# Fitting a minibinder to protein N-terminal glutamine amidohydrolase

How do you cover a surface that is greasy in some places, acidic in others, and offers the backbone of a strand as well? A binder has to bury aromatic side chains, satisfy carboxylates and line up hydrogen bonds all at once. That was the problem posed by our target, protein N-terminal glutamine amidohydrolase from Clupeocephala. Every structure and binding effect you will meet here was computed, not measured.

The target sequence: MYEEGISPEFTAITPPRADCVYTSCYCEENVWKLCEHIQSQGTCSLDEVYAVFISNENKSIPIWRQKSSRGSEPVIWDYHVVLLHFNPQAQSFVYDLDTTLPFPCPADVYSREAFRSDGVLKPEFRRQVRDVGVFVFV

The starting minibinder, 87 residues long: VSREKIRKAFRELLEAAQEVLKLYKKKKGKLEVGGVPFEIESDDRVTFSFPTENGILKAPIEFEDDGNELIIFIPAKYLLKALKEKQ

Structure prediction before any mutation:
Amino acid sequence: MYEEGISPEFTAITPPRADCVYTSCYCEENVWKLCEHIQSQGTCSLDEVYAVFISNENKSIPIWRQKSSRGSEPVIWDYHVVLLHFNPQAQSFVYDLDTTLPFPCPADVYSREAFRSDGVLKPEFRRQVRDVGVFVFV
Amino acid sequence: VSREKIRKAFRELLEAAQEVLKLYKKKKGKLEVGGVPFEIESDDRVTFSFPTENGILKAPIEFEDDGNELIIFIPAKYLLKALKEKQ
């Protein structure tokens, strides 16, 4: 039997994607419902869980690998919200119900695939892992 | 909690964080945006203070601004306590 939170395999903290409460274009509610599930079911400590707002000054942030995209083009959001789990083993996973990437998605994979700019997430990603409990995107 | 209240609260949090960034270079100490107290701790960190039934919840918000994107991290514990009516 695996110990909770100390496993060679990662265990998702949410239901399978198909079972999550989801409303297109309501990322706020989607993330809120994920947080409620985690709290009510106790799937991990809430100290490990963050809501991550992705925005810019122009309210026009491109994100790739989105369900509502046309082909390989990005979807342009005014802002987007995803869930981040940073577990005790210093692994980071993104839960984005709008992505065509895995659910959950390793944070480094999400950064590379959803943000296709080398300057957006690459250099500072290592600081996040070393700073245990702090996660910073650039 | 209704969908409309959730969206309003998330947008207010984002707007508050954006306003804090504008004040960041001009002021230090205890401040408020939209009635929410906050403190500027460092160049990359602001702590929001929310009253709860168990006292004051301090929610550190971290951010990175490279001129193109603003990424804001808010602990789920804070969202649940700040947005729900007391449980």

At the outset, the binder's first helix lay against target Glu28, Glu29, Phe53 and Tyr79. Its fourth strand paired with the target strand running from Ala51 to Ser55, and its second helix covered target Trp32. Each mutant was built on the best design so far, the current lead, and compared with it.

## Pro75 to Lys

The predicted affinity of the Pro75 to Lys mutant came out ahead of the starting design. At the end of the binder's fourth strand, proline had packed against target Tyr50. Lysine kept that contact and added a salt bridge to target Asp47, so a positive charge beside this carboxylate plausibly explained the gain. This mutant became the current lead.

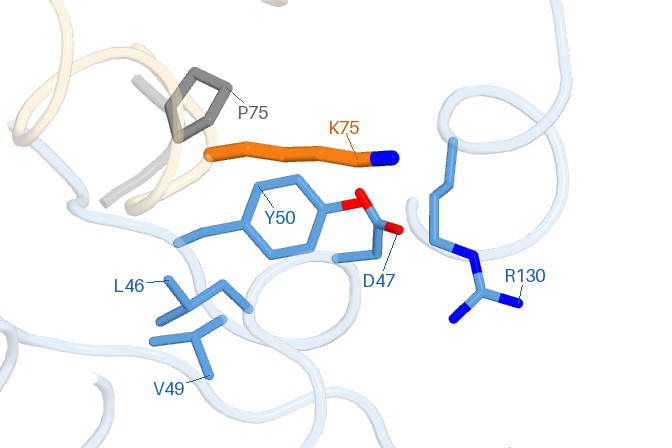
Pro75 to Lys near target Asp47 and Tyr50, with the old side chain in gray, the new one in orange and target residues in blue. Dashes in these pictures mark polar contacts in a single prediction; a bond that most other predictions lack is treated as absent in the text.

## Arg3 to Lys, Phe10 to Ala, Asp44 to Gly and Lys58 to His

Next came Arg3 to Lys, Phe10 to Ala, Asp44 to Gly and Lys58 to His, which together diminished predicted binding. In the first helix, Lys3 kept the salt bridge to target Glu29 but lost Thr23, while Ala10 could not reach target Trp32 and Val81 as phenylalanine had. Neither Gly44 nor His58 held a steady contact. The binder shifted, and its Lys75 salt bridge broke. Losing the ring was a reasonable suspect, though this mutant could not single it out.

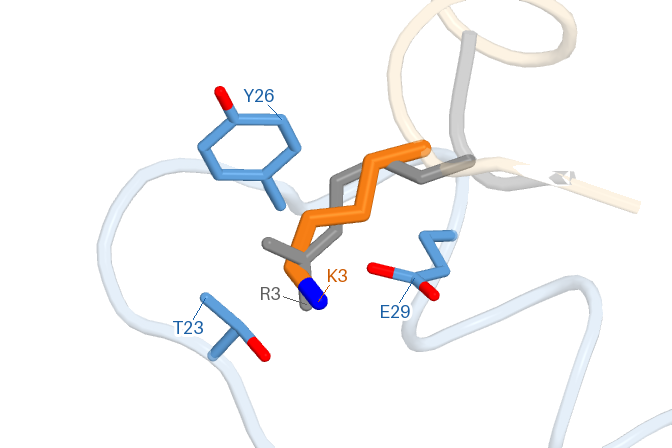
Arg3 to Lys, with target Thr23, Tyr26 and Glu29.

## Ile72 to Phe

Relative to the current lead, Ile72 to Phe made the modelled interaction neither stronger nor weaker. Both residues packed against target Phe53 and hydrogen-bonded to it through the backbone, while binder Leu14 lost touch with target Phe53 and Ser55. Either hydrophobic side chain apparently served this strand position, and isoleucine stayed.

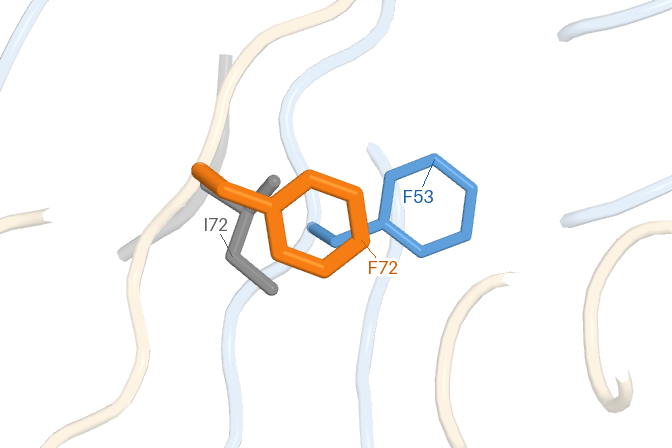
Ile72 to Phe beside target Phe53.

## Glu39 to Tyr

For Glu39 to Tyr, computed affinity came out even with the current lead. Neither side chain, on the binder's first strand, made lasting contact with the target, and the substitution was dropped.

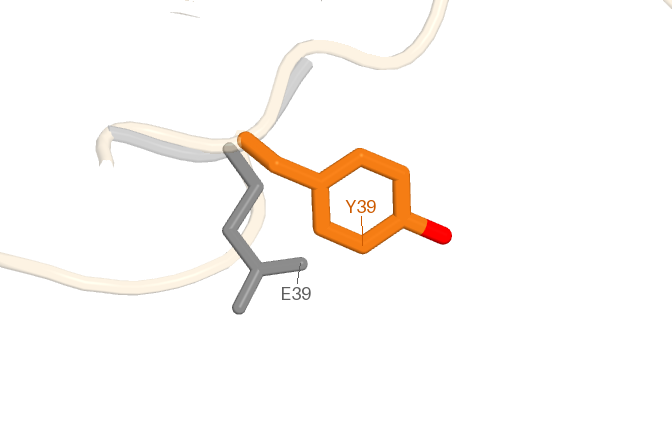
Glu39 to Tyr, with the old binder overlaid on the new pose and no target residue near enough to draw.

## Ile74 to Arg

With Ile74 to Arg, predicted binding was diminished. The backbone hydrogen bond to target Ala51 survived, but the binder moved, its Arg11 lost the salt bridge to target Asp78, and its Lys84 stopped packing on target Trp32. A long, charged side chain may have been hard to accommodate in this largely hydrophobic stretch of the paired strands.

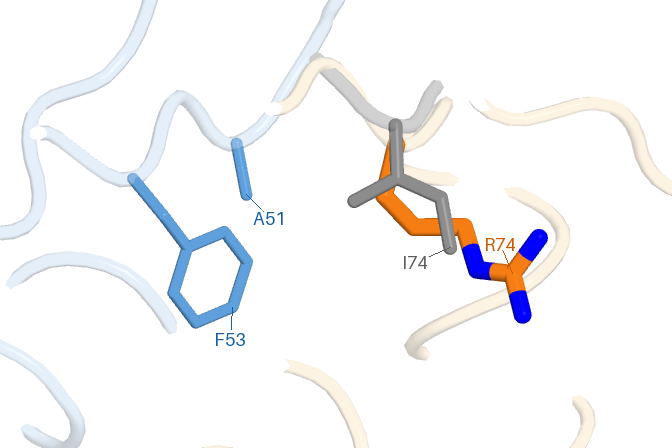
Ile74 to Arg, with target Ala51 and Phe53.

## Glu41 to Val

Glu41 to Val left the expected interaction about as strong as the current lead's. This first-strand position had no stable target contact before or after. Although the pose shifted, nothing was gained, and glutamate remained.

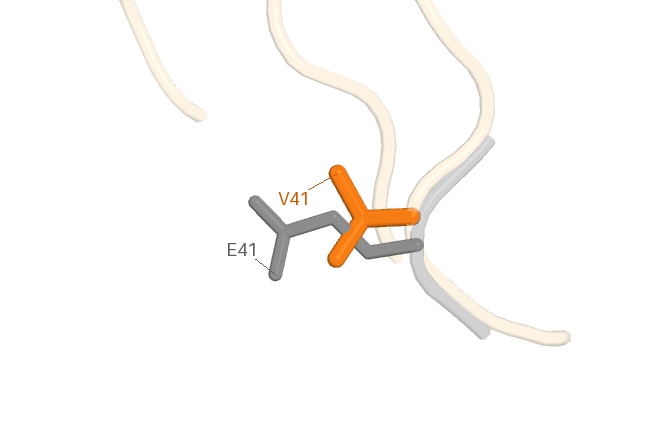
Glu41 to Val, with the old binder superimposed on the new pose and the target too distant to draw.

## Lys58 to Arg

The Lys58 to Arg mutant also came out level in predicted affinity. One positive side chain replaced another on the third strand, and neither engaged the target consistently. The current lead stood.

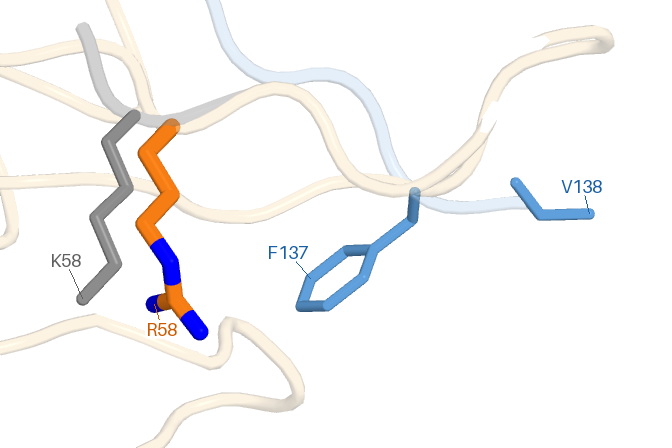
Lys58 to Arg, with target Phe137 and Val138.

## Leu83 to Lys

Now take Leu83 to Lys, which greatly diminished computed binding. Leucine in the second helix had rested on target Trp32. Lysine still touched that ring, but the pose changed, and neighbouring binder Lys84 lost both its packing on Trp32 and its hydrogen bond to target Gln39. A new salt bridge from binder Glu15 to target Lys59 did not compensate. The tryptophan probably needed a nonpolar partner here.

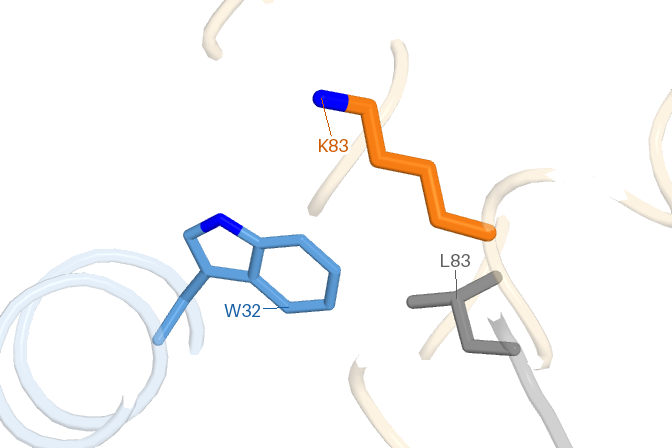
Leu83 to Lys against target Trp32.

## Arg3 to Lys

On its own, Arg3 to Lys made the predicted interaction neither stronger nor weaker. The pose moved, and lysine still packed against target Tyr26 and Glu29, though without the Thr23 hydrogen bond or the Glu29 salt bridge. Those bonds thus looked dispensable, suggesting that this substitution alone had not caused the earlier combination's decline. Arginine was retained.

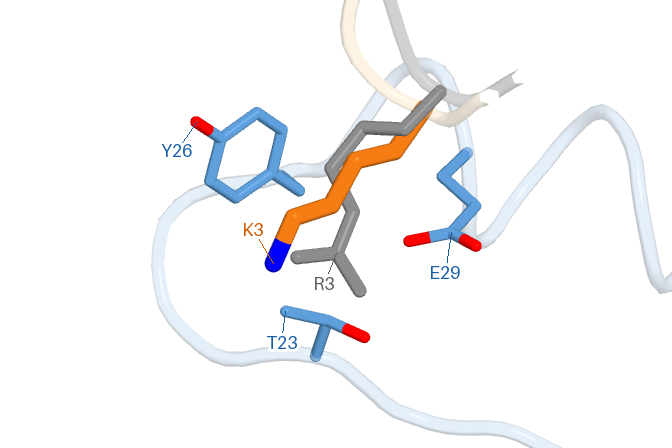
The lone Arg3 to Lys substitution, with target Thr23, Tyr26 and Glu29.

## Tyr24 to Val

The modelled affinity of Tyr24 to Val came out ahead of the current lead. Neither residue, in the first helix, held a steady contact with the target, so the contacts did not explain the gain. Valine was carried forward in the new lead.

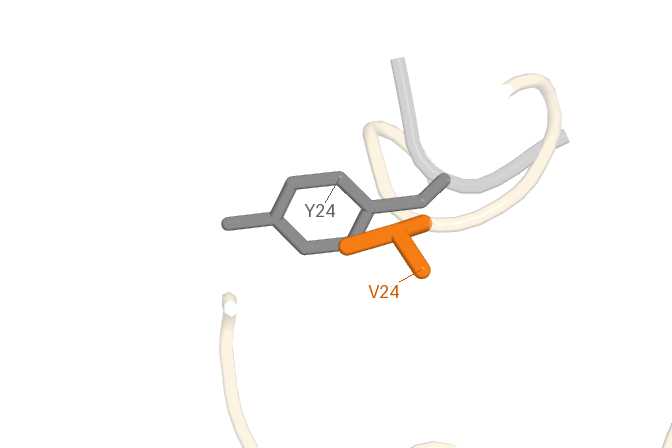
Tyr24 to Val, with the old binder laid over the new pose and no target residue within drawing range.

## Ile6 to Tyr

When Ile6 to Tyr was examined, predicted binding fell sharply. Tyrosine touched the same target residues as isoleucine, Glu28, Glu29 and Trp32, and binder Leu80 lost contact with target Glu36. That small change hardly explained so large a penalty. Perhaps this first-helix position depended on isoleucine's particular shape.

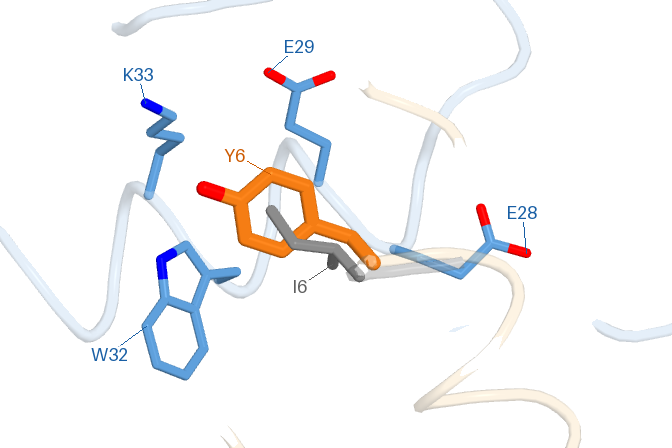
Ile6 to Tyr among target Glu28, Glu29, Trp32 and Lys33.

## Phe10 to Met, Leu14 to Ile, Leu70 to Arg and Ile71 to Leu

Together, Phe10 to Met, Leu14 to Ile, Leu70 to Arg and Ile71 to Leu made the computed interaction much weaker. Met10 lost target Trp32 and Val81, and Ile14 lost target Ser55. On the fourth strand, Arg70 kept its backbone pairing with Ser55 and touched target Glu57, while Leu71 traded target Phe135 for Val52 and Ile54. The pose also shifted. Thinner packing under the first helix may have contributed, but no single substitution could be blamed.

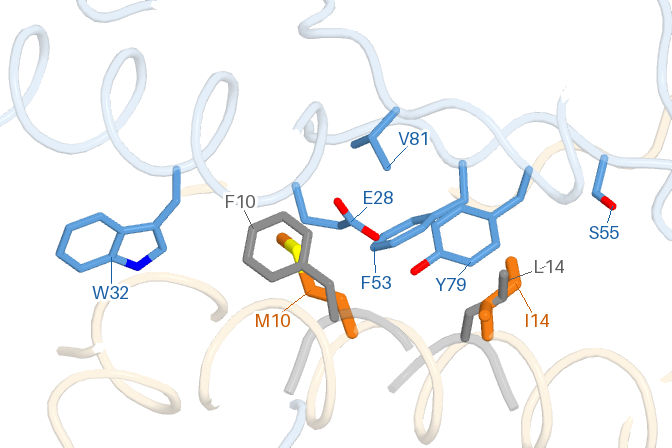
Phe10 to Met and Leu14 to Ile, with target Glu28, Trp32, Phe53, Ser55, Tyr79 and Val81.

## Leu31 to Pro, Glu64 to Tyr, Glu69 to Leu and Phe73 to Val

With Leu31 to Pro, Glu64 to Tyr, Glu69 to Leu and Phe73 to Val, predicted affinity came out ahead. On the third strand, Tyr64 reached target Phe125, where glutamate had had no steady partner. Loop residue 69 moved from target Ile61 to Phe115. The smaller Val73 kept target Val52 and gained Tyr50, giving up Leu84, Val132 and Phe135. Position 31, in a loop, remained out of contact.

Replacing carboxylates with side chains that could pack on aromatic rings may have helped, even though binder Asp65 now sat near the like charge of target Glu57. The credit belonged to the group, and all four entered the current lead.

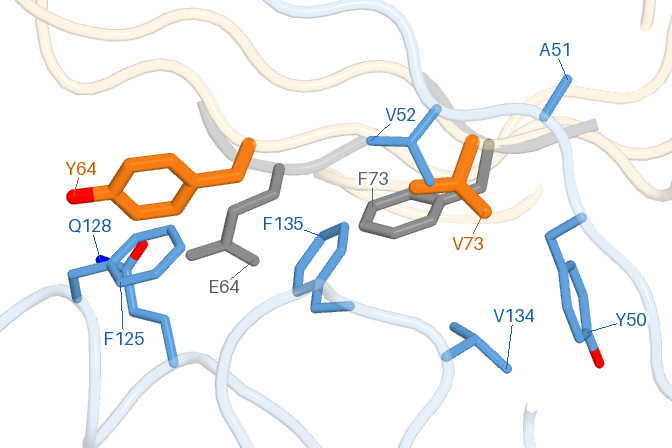
Phe73 to Val and Glu64 to Tyr, with target residues including Tyr50, Val52, Phe125 and Phe135.

## Asp44 to Leu

Asp44 to Leu diminished the expected binding. In the current lead, this loop aspartate formed a salt bridge with target Arg130, whereas leucine only packed against target Gln128. Losing the charge pair was the likely cost, even with binder Asp65 no longer close to target Glu57.

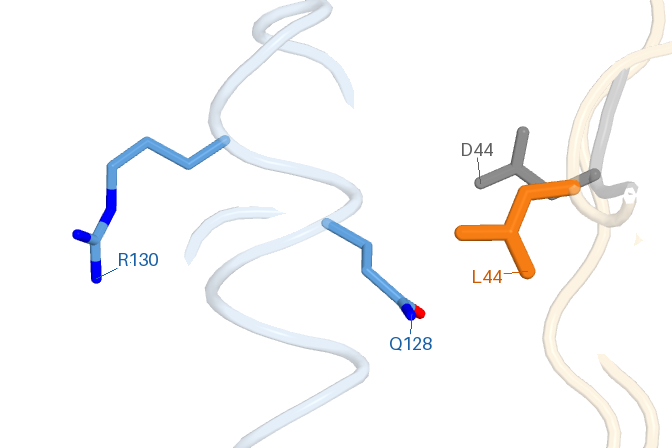
Asp44 to Leu, with target Gln128 and Arg130.

## Ile6 to Arg, Phe63 to Met, Leu80 to Phe and Leu83 to Val

Relative to the current lead, Ile6 to Arg, Phe63 to Met, Leu80 to Phe and Leu83 to Val weakened the predicted interaction. Arg6 paired with target Glu29 but approached the positive target Lys33, and binder Arg3 lost its bonds to Glu29 and Thr23. Phe80 exchanged target Leu46 for Glu36, Val83 still touched target Trp32, and position 63 stayed out of contact. The new salt bridge seemed merely to replace an old one, although the individual effects could not be separated.

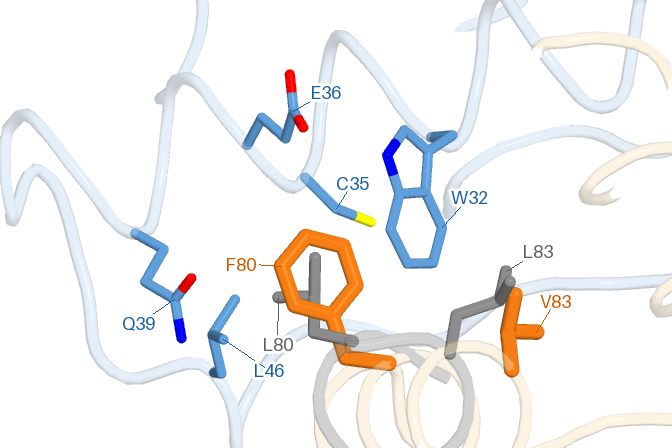
Leu80 to Phe and Leu83 to Val, with target Trp32, Cys35, Glu36, Gln39 and Leu46.

## Arg3 to Leu, Ile6 to Val, Arg11 to Met and Ala76 to Arg

The computed affinity for Arg3 to Leu, Ile6 to Val, Arg11 to Met and Ala76 to Arg came out far behind. Leu3 kept only packing on target Glu29, Val6 touched only target Trp32, and Met11 lost the salt bridge to target Asp78. Arg76 preserved alanine's contacts with target Cys35 and Val49, but nearby binder Lys77 and Leu80 lost some packing. Lost charge pairs and crowding at the second helix could both have contributed.

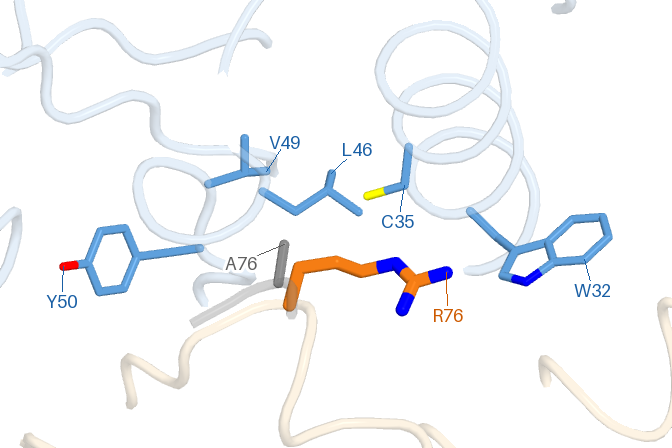
Ala76 to Arg, with target Trp32, Cys35, Leu46, Val49 and Tyr50.

## What this target wanted

The best design carried Val24, Pro31, Tyr64, Leu69, Val73 and Lys75. Its predicted binding was far better than at the start, and its interface was modelled with confidence.

Its sequence: VSREKIRKAFRELLEAAQEVLKLVKKKKGKPEVGGVPFEIESDDRVTFSFPTENGILKAPIEFYDDGNLLIIVIKAKYLLKALKEKQ

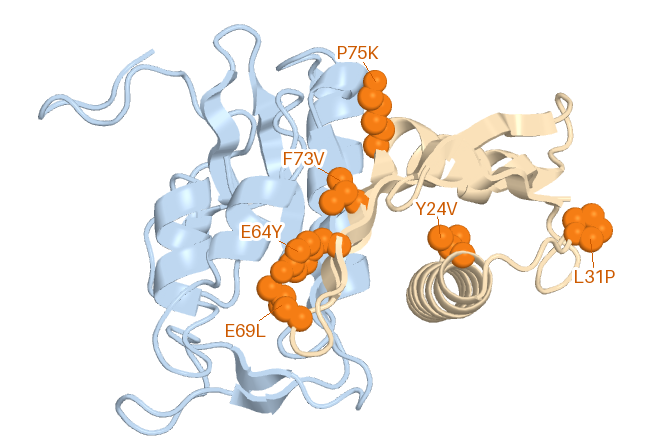
The final complex, with the target in pale blue, the binder in pale orange and the changed side chains as orange spheres.

So what did the predictions favor? They favored a binder strand paired with the target backbone through Leu70, Ile72 and Ile74, with hydrophobic helix faces alongside. Binder Ile6, Leu80 and Leu83 covered target Trp32, while Phe10 and Leu14 covered target Phe53. The evidence was most direct for isoleucine at 6 and 74 and leucine at 83, and position 72 tolerated a ring. Tyr64, Leu69 and Val73 were supported only in combination with Pro31, and Val24 helped for reasons unknown.

Around that core, the predictions favored complementary charges, especially binder Lys75 by target Asp47 and binder Asp44 by target Arg130. Binder Arg7 and Arg11 also paired with target Glu28 and Asp78, though neither was tested alone, and position 3 accepted arginine or lysine. What they disfavored was a positive charge at 74 or 83, tyrosine at 6, leucine at 44, and the combinations that removed the ring of Phe10.